Q: The target is a ProQ/FINO family protein from the Rhizobium/Agrobacterium group.

Target sequence: MRTLRNSRKFKIYKQARRELTTRFPSAFPRSGKRPALKVGILEDIRSAGELRISMTSCRRFLSIWTRSTAYLVNMTAGKPRVGLDGCQAGCVSDGHHREARATLTRRKSAKGKAAHLIEDFNS

Starting minibinder: MTKEEKIIAVLKEFVKLVKSGAKQSVIDEYLSKAPEEVKEEVEIFIDFYEGGGKKKVEDYLEN

Predicted structure:
Amino acid sequence: MRTLRNSRKFKIYKQARRELTTRFPSAFPRSGKRPALKVGILEDIRSAGELRISMTSCRRFLSIWTRSTAYLVNMTAGKPRVGLDGCQAGCVSDGHHREARATLTRRKSAKGKAAHLIEDFNS
Amino acid sequence: MTKEEKIIAVLKEFVKLVKSGAKQSVIDEYLSKAPEEVKEEVEIFIDFYEGGGKKKVEDYLEN
């Protein structure tokens, strides 16, 4: 029996999430909506230094965190991007807004359409 | 129930809600009611699920 909890990728994400939500709670809140993040925030994390995790782990964290539904919803909310301190740091471009909305729409349609398509194919 | 069993139960219902096309507000409300002791790890699994680990999470739940 395989267990996802023991996978290296899962453990790395869990560890990075714990550290980054503790160090930068304004940018990475543990609950609630996830604010749109400053373009280049990875370099700000590097500059802050004194992390227990590698920058590779931070990059992997961001790739998962920014694909979450909680993050994408906020990308479409018309709110500014925030830096590590929670202060406004740029905006969400029209392109990024549309991309986030398209992703959310695709996820909603895939849920409903997958159930319908399976029924259609089996009928 | 063990902590792992609680996590699996919450995640099974989460996946069921997602596949049935439930609105995100319904999913969020259900998750808000999860036992506090498992909320953090449930969120981590969900992040991983949405971030490209969907099949791995589903396989974990179906064993």

All structures and binding effects here are computed rather than measured.

What is your best estimate for tyrosine in place of the binder's Phe14 and histidine in place of its Phe45: do they strengthen, weaken or preserve binding?

A: They strengthen it, by this estimate, and the variant becomes the parent sequence for further swaps. His45 keeps the old ring's contacts with target Leu4 and Phe10 but trades Arg5 for Phe121. The binder shifts, bringing its first helix against the target and its Lys56 away from the like charge of target Lys9. Position 14 has no lasting contact either way, though neither swap can be credited alone.

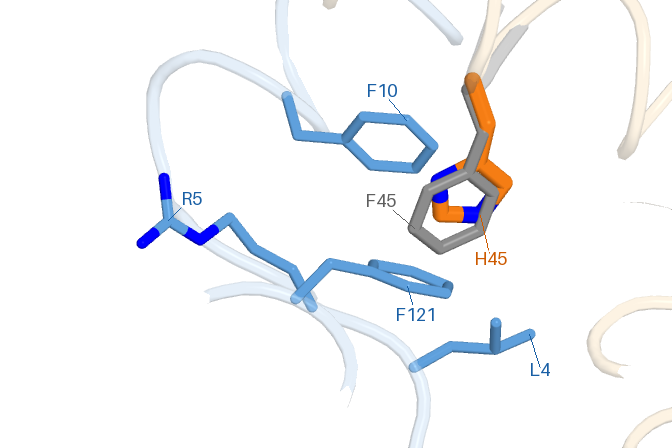
Histidine in place of Phe45, with the old side chain gray, the new one orange, and target Leu4, Arg5, Phe10 and Phe121 blue. The close-ups each come from a single predicted structure, whose polar contacts are dashed; the text goes by what most predictions agree on, which may be fewer bonds.

Q: Would a variant with isoleucine in place of Val38 and phenylalanine in place of Lys56 bind less well than the parent sequence?

A: No, it is predicted to bind better, and both swaps carry forward. Where lysine had no steady partner, Phe56 lies against target Asn6, Ser7 and Phe10, plausibly burying more surface. Position 38 stays off the interface, and the binder moves again, giving up its new first-helix contacts.

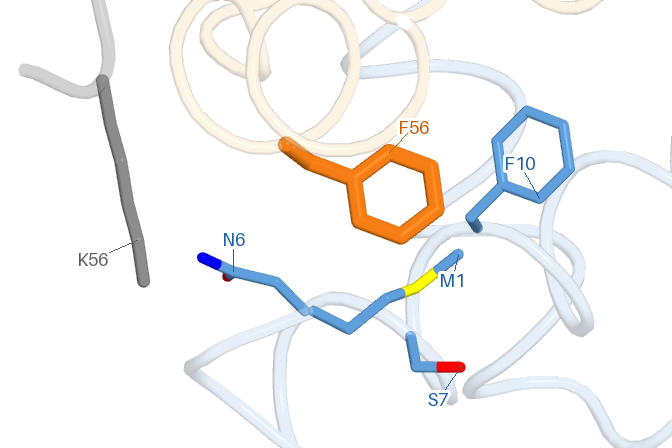
Phenylalanine in place of Lys56 near target Asn6, Ser7 and Phe10, with the old binder laid onto the new pose.

Q: Do lysine in place of Val18, histidine in place of Glu43 and glutamate in place of Phe56 favor binding or disfavor it?

A: Neither, the prediction suggests, so the parent sequence stays. Position 18 leaves target Lys111, and position 43 loses its salt bridge to target Arg17. Glu56 replaces ring packing with a hydrogen bond to target Ser7, while binder Tyr60 gains target Thr3, which may offset the losses.

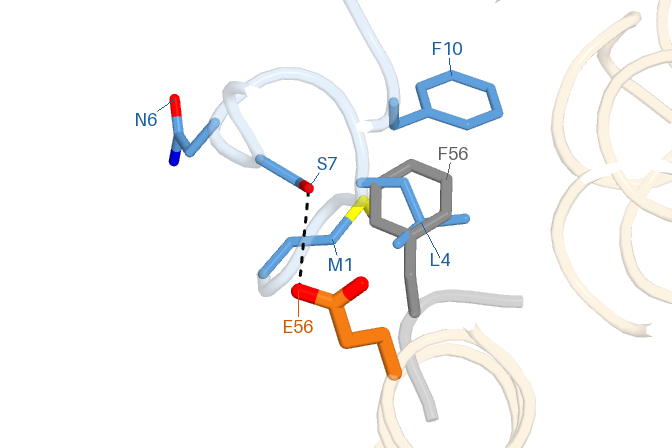
Glutamate in place of Phe56, with target Asn6, Ser7 and Phe10.

Q: What is your estimate for alanine in place of Glu41 and aspartate in place of Asn63?

A: They weaken binding, by this estimate, and are dropped. Alanine cannot keep Glu41's salt bridges to target Lys14 and Arg18, probably a greater loss than Asn63's faint contact with target Met1. The binder also shifts, pulling its Phe56 off target Ser7 and Phe10.

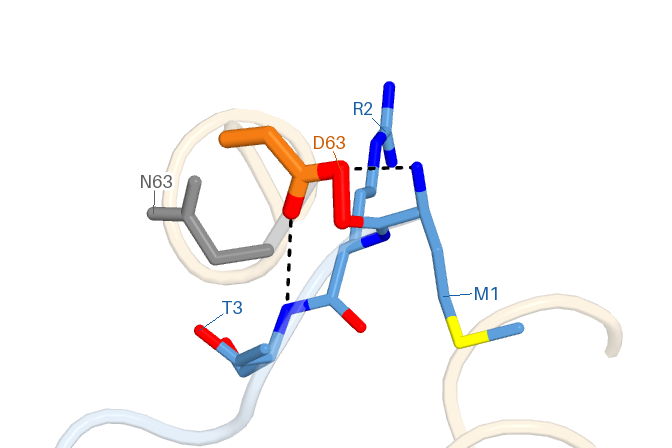
Aspartate in place of Asn63 near target Met1, Arg2 and Thr3, with the old binder laid onto the new pose.

Q: Would phenylalanine in place of Tyr14 and lysine in place of Phe56 make it bind less well?

A: Yes, less well in the prediction, so the parent sequence stands. Lys56 only grazes target Leu4 and Ser7, and its charge may suit this basic surface poorly. Position 14 remains out of contact, but an indirect effect is possible.

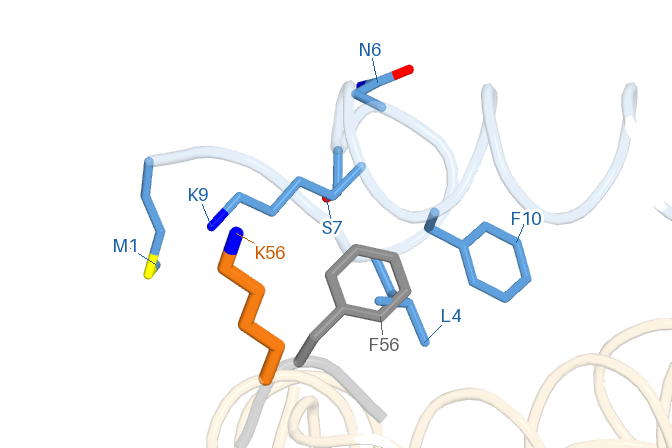
Lysine in place of Phe56, with target Leu4, Ser7, Lys9 and Phe10.

Q: Do phenylalanine in place of His45 and glutamate in place of Phe56 favor binding or disfavor it?

A: Neither, as modelled, and they are not kept. Glu56 loses the ring's packing, while Phe45 holds target Phe10 and adds Leu4. Binder Glu40 gains a salt bridge to target Arg17, and binder Gly51 a backbone hydrogen bond to target Arg67, so gains and losses may cancel.

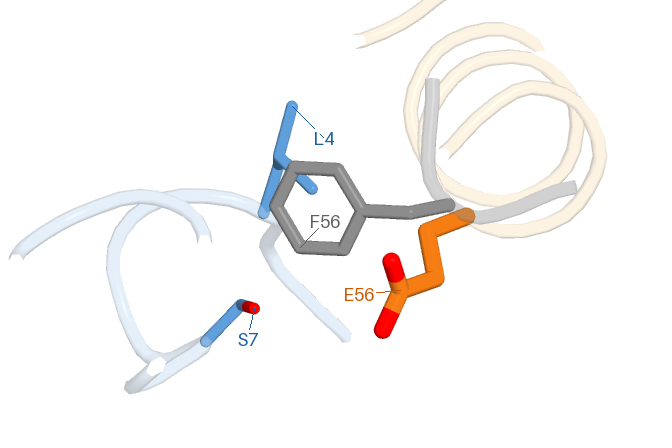
Glutamate in place of Phe56 near target Leu4 and Ser7, with the old binder laid onto the new pose.

Q: Would you estimate that tryptophan in place of Tyr14, aspartate in place of Glu43 and lysine in place of Tyr60 strengthen, weaken or preserve binding?

A: They strengthen it, by this estimate, making this the parent sequence. The contacts do not explain why. Trp14, like the tyrosine, has no steady partner, the shorter Asp43 gives up a salt bridge and just brushes target Arg17 and Arg30, and position 60 exchanges packing on target Met1 for a glancing contact with Phe10.

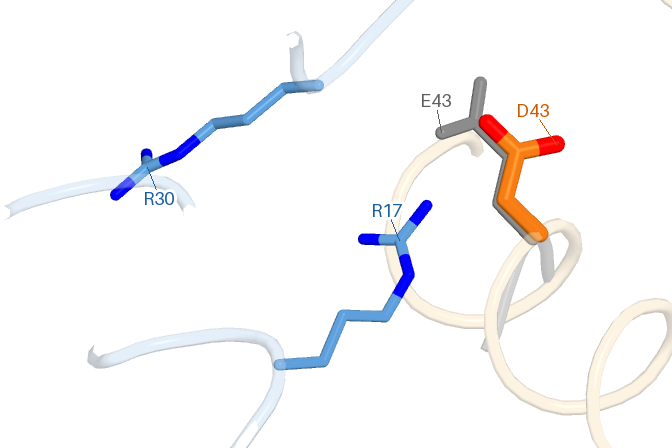
Aspartate in place of Glu43, with target Arg17 and Arg30.

Q: Would a variant with tryptophan in place of Glu41, isoleucine in place of His45 and asparagine in place of Phe56 bind less well?

A: Yes, far less well by prediction, and it is discarded. It cannot be placed reliably, so its contacts are unknown. In the parent sequence, Glu41 pairs with target Lys14, while the binder's His45 and Phe56 both rest on target Phe10; disturbing all three may be too much.

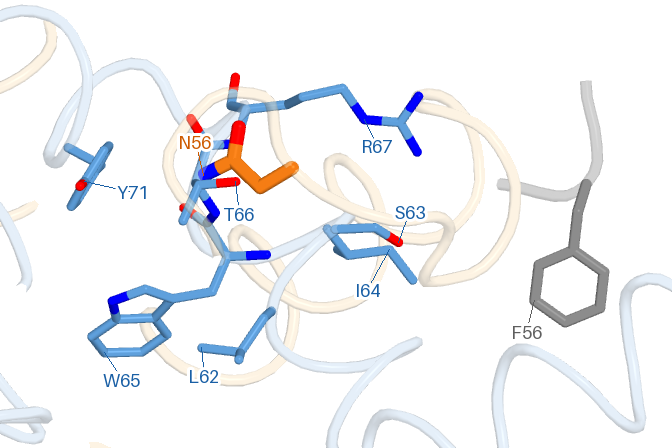
Asparagine in place of Phe56, laid onto the parent's pose, with target Ile64, Trp65 and Arg67.

Q: Do isoleucine in place of Val18, leucine in place of Glu50 and serine in place of Lys54 favor binding or disfavor it?

A: They strongly disfavor predicted binding and are dropped. Glu50 had hydrogen bonds to target Thr69 and, through backbone, Arg107. Leucine's side chain cannot form such bonds, and it meets target Lys113 in a different binding arrangement. Positions 18 and 54 gain only fleeting contacts, leaving the lost polar network as the likeliest cause.

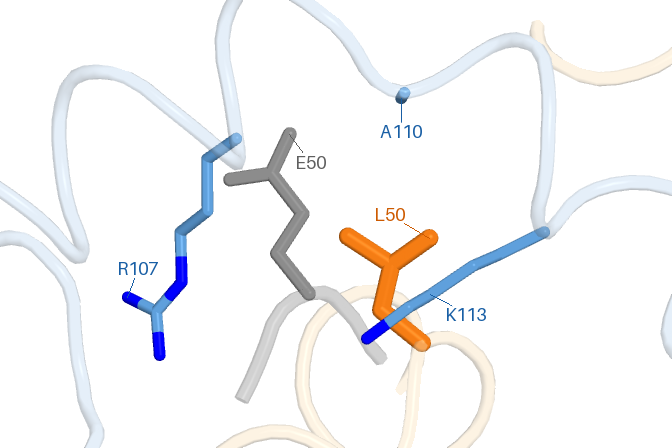
Leucine in place of Glu50 near target Arg107, Ala110 and Lys113, with the old binder laid onto the new pose.

Q: What do you estimate for glutamate in place of Asp43, glutamate in place of Ile44 and leucine in place of Phe48?

A: Much weaker binding, by this estimate, so none is kept. Ile44 nestled among target Phe10, Tyr13, Lys14 and Arg17; glutamate loses Tyr13 and puts a charge against Phe10. Binder Leu48 keeps target Phe10 but loses Lys9 and Ile64. New salt bridges from the binder's Glu43 and Glu40 apparently cannot replace that nonpolar packing.

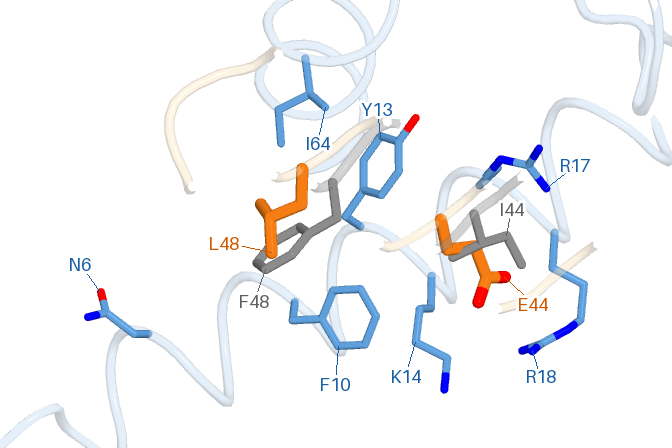
Glutamate in place of Ile44 and leucine in place of Phe48, with target Phe10, Tyr13, Lys14, Arg17 and Ile64.

Q: Would aspartate in place of Ile44, isoleucine in place of His45 and aspartate in place of Gly52 make it bind less well?

A: Yes, far less well as computed, and the parent sequence stays. Asp44 forms salt bridges with target Arg17 and Arg18 but loses Tyr13. Position 45 still meets target Phe10, and position 52 now skims target Arg67. This again suggests that position 44 needs a nonpolar side chain, despite the positive charges nearby.

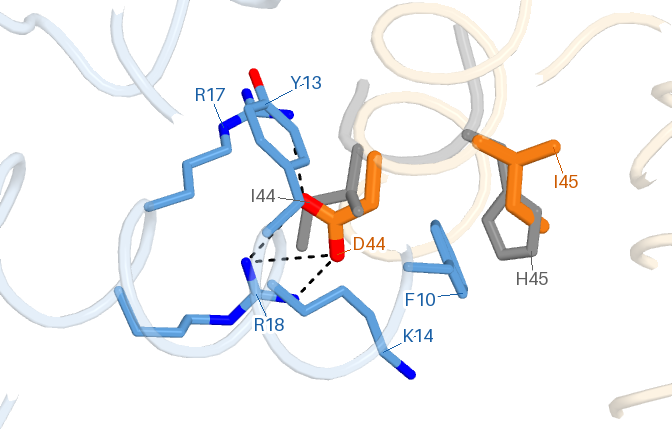
Aspartate in place of Ile44 and isoleucine in place of His45, with target Phe10, Tyr13, Arg17 and Arg18.

Q: Do proline in place of Glu41 and glutamine in place of Phe48 favor binding or disfavor it?

A: They heavily disfavor it in the prediction and are set aside. No trustworthy complex emerges. Proline removes the partner of target Lys14 and may distort the binder's third helix, while polar glutamine seems a poor substitute for a ring lying against target Lys9, Phe10 and Ile64.

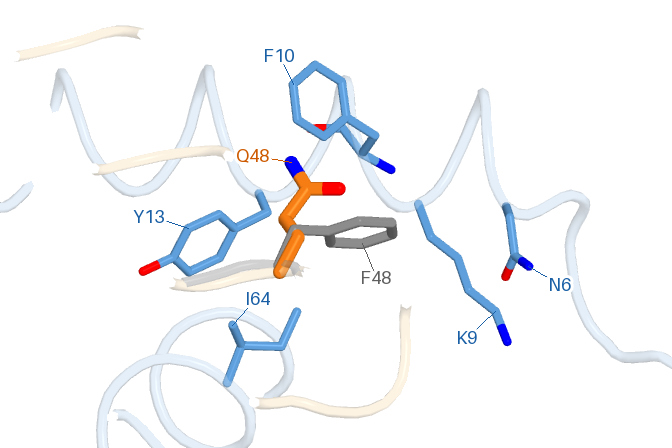
Glutamine in place of Phe48, laid onto the parent's pose, with target Lys9, Phe10 and Ile64.

Q: Would you expect histidine in place of Asp43 and serine in place of Asp47 to strengthen, weaken or preserve binding?

A: They weaken it greatly, by this estimate, and are dropped. Asp47 made a hydrogen bond to target Tyr13 and salt bridges to Arg17 and Arg34. Serine still touches that tyrosine and hydrogen-bonds to Arg34, but has no charge, and the binder shifts. Position 43 remains marginal, so losing Asp47 probably matters more.

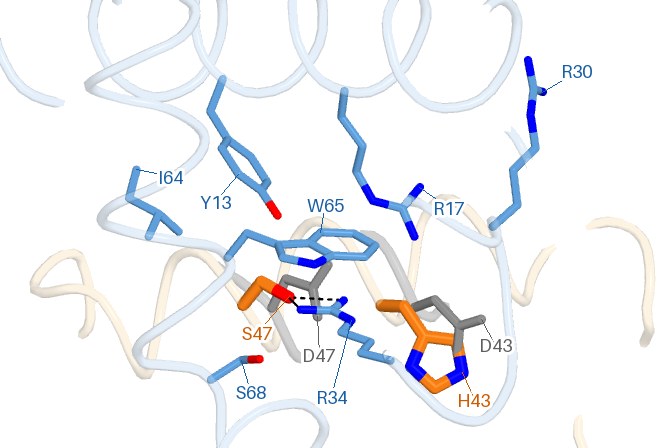
Serine in place of Asp47 and histidine in place of Asp43, with target Tyr13, Arg17 and Arg34.

Q: Would a variant with tryptophan in place of Glu41, asparagine in place of His45 and tryptophan in place of Gly51 bind less well?

A: Yes, it is expected to bind far less well and is not kept. Its placement is too uncertain to read contacts from. The old residues met target Lys14, Phe10 and Arg67 respectively, so lost charge pairing, reduced packing and crowding where glycine sat could each contribute.

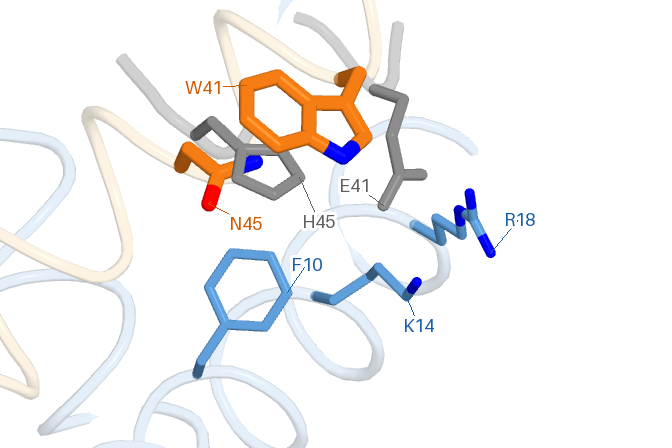
Tryptophan in place of Glu41 and asparagine in place of His45, laid onto the parent's pose, with target Phe10, Lys14 and Arg18.

Q: Do glutamine in place of Glu50 and serine in place of Gly51 favor binding or disfavor it?

A: They disfavor it, as modelled, leaving the parent sequence unchanged. Gln50 retains the hydrogen bonds to target Thr69 and Arg107 but loses close packing against Ser68 and Thr69. Position 51 trades its backbone bond with target Arg67 for a hydrogen bond and packing with Ile64. This end of the helix seems sensitive even to modest swaps.

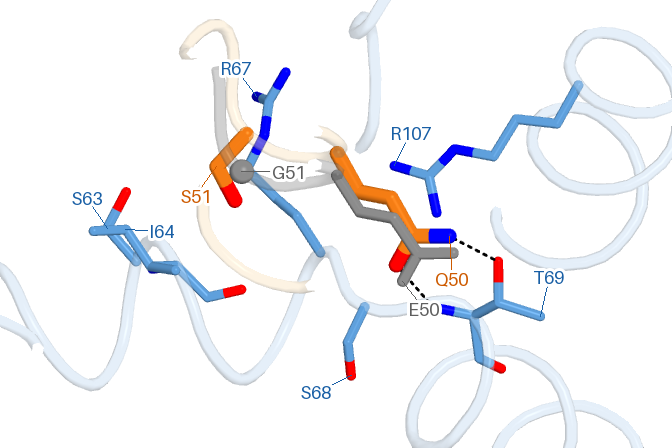
Glutamine in place of Glu50 and serine in place of Gly51, with target Ile64, Arg67, Ser68, Thr69 and Arg107.

Q: What is your estimate for arginine in place of Glu41 and tryptophan in place of Asp43?

A: Weaker binding is predicted, so both are dropped. Arg41 puts a positive charge beside target Lys14, probably turning attraction into repulsion. Trp43 settles against target Ala70, where aspartate had only light contacts with arginines, but that apparently does not compensate.

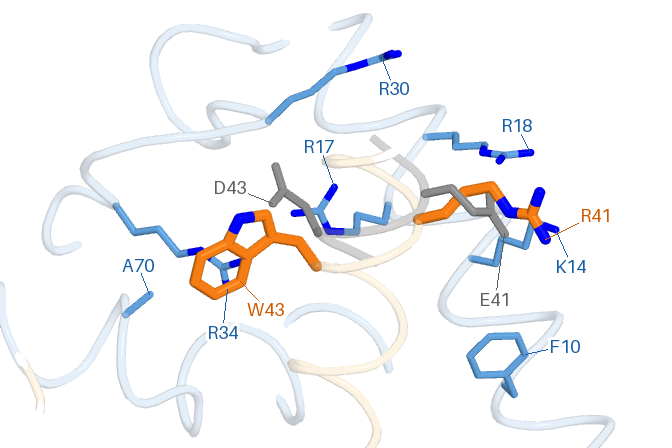
Arginine in place of Glu41 and tryptophan in place of Asp43, with target Lys14, Arg17 and Ala70.

Q: Would tyrosine in place of Glu41, tryptophan in place of Gly52 and valine in place of Phe56 make it bind less well?

A: Yes, far less well by prediction, and none carries forward. In a shifted pose, Tyr41 hydrogen-bonds to target Arg18, Trp52 reaches target Lys9 and Leu117, and Val56 meets target Arg67. These seem poor compensation for the salt bridge to target Lys14 and the ring packing at position 56.

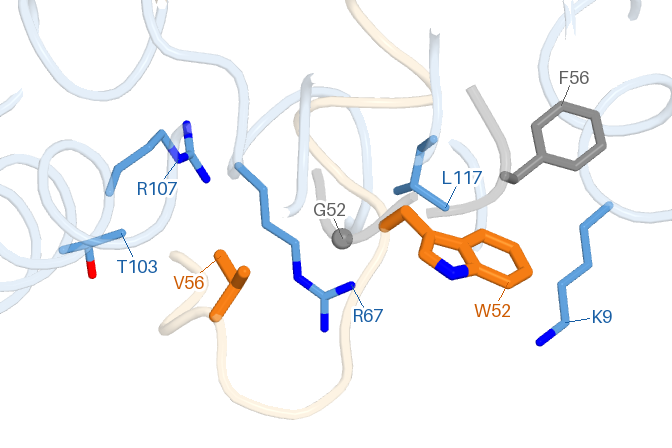
Valine in place of Phe56 and tryptophan in place of Gly52 near target Lys9, Arg67 and Leu117, with the old binder laid onto the new pose.

Q: Do lysine in place of Glu41 and tryptophan in place of Phe48 favor binding or disfavor it?

A: They sharply disfavor computed binding and are discarded. Without a dependable pose, the reasons are conjecture: lysine may repel target Lys14, and tryptophan may be too large for the space beside target Phe10 and Ile64.

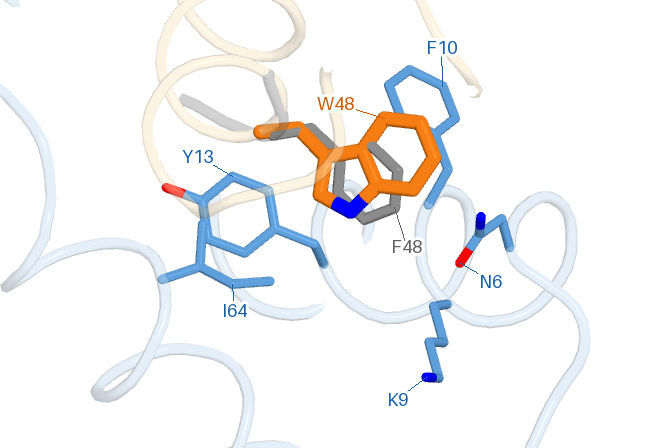
Tryptophan in place of Phe48, laid onto the parent's pose, with target Lys9, Phe10 and Ile64.

Q: Would you estimate that leucine in place of Phe48 and tryptophan in place of Phe56 strengthen, weaken or preserve binding?

A: They weaken it greatly, by this estimate, and the parent sequence stays. As the binder shifts, Leu48 keeps target Lys9 and Phe10 but trades Ile64 for Tyr13, and Trp56 retains only target Ser7. Both new residues are hydrophobic, which suggests that shape matters too.

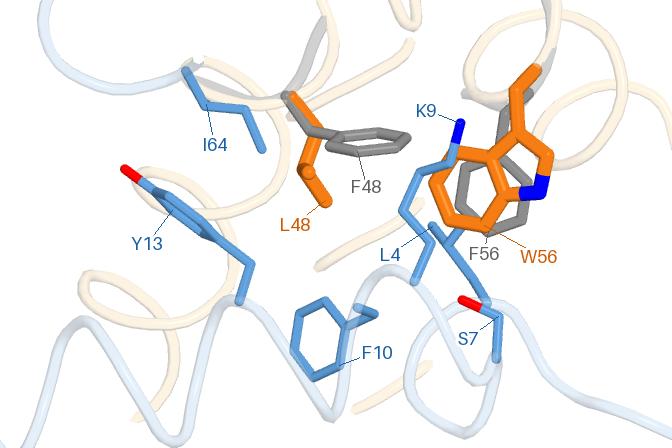
Leucine in place of Phe48 and tryptophan in place of Phe56 near target Ser7, Phe10, Tyr13 and Ile64, with the old binder laid onto the new pose.

Q: Which design comes out best overall?

A: The one carrying Trp14, Ile38, Asp43, His45, Phe56 and Lys60. It is predicted to bind far better than the start, with a confidently modelled interface.

Its sequence: MTKEEKIIAVLKEWVKLVKSGAKQSVIDEYLSKAPEEIKEEVDIHIDFYEGGGKKFVEDKLEN

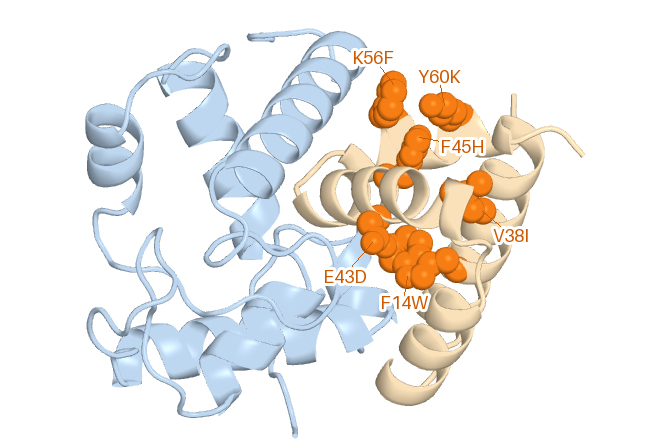
The whole final complex, target pale blue and binder pale orange, with side chains that differ from the start as orange spheres.

Q: What does this target want from a binder?

A: The predictions favor a nonpolar center around target Phe10, covered by the binder's Ile44, Phe48, His45 and Phe56. Positions 45 and 56 allow some latitude, since variants with phenylalanine at 45 or glutamate at 56 hold level. Around that center they favor acidic binder residues: Glu41 for target Lys14, Asp47 for target Tyr13, Arg17 and Arg34, and Glu50 for target Ser68 and Thr69. The binder's small Gly51 adds a backbone bond to target Arg67.

They disfavor removing or reversing the charge at 41, putting an acid at 44, resizing Phe48, and neutralizing 47 or 50. Because the swaps come in groups, each preference is an inference, and a new contact is no guarantee of better predicted binding.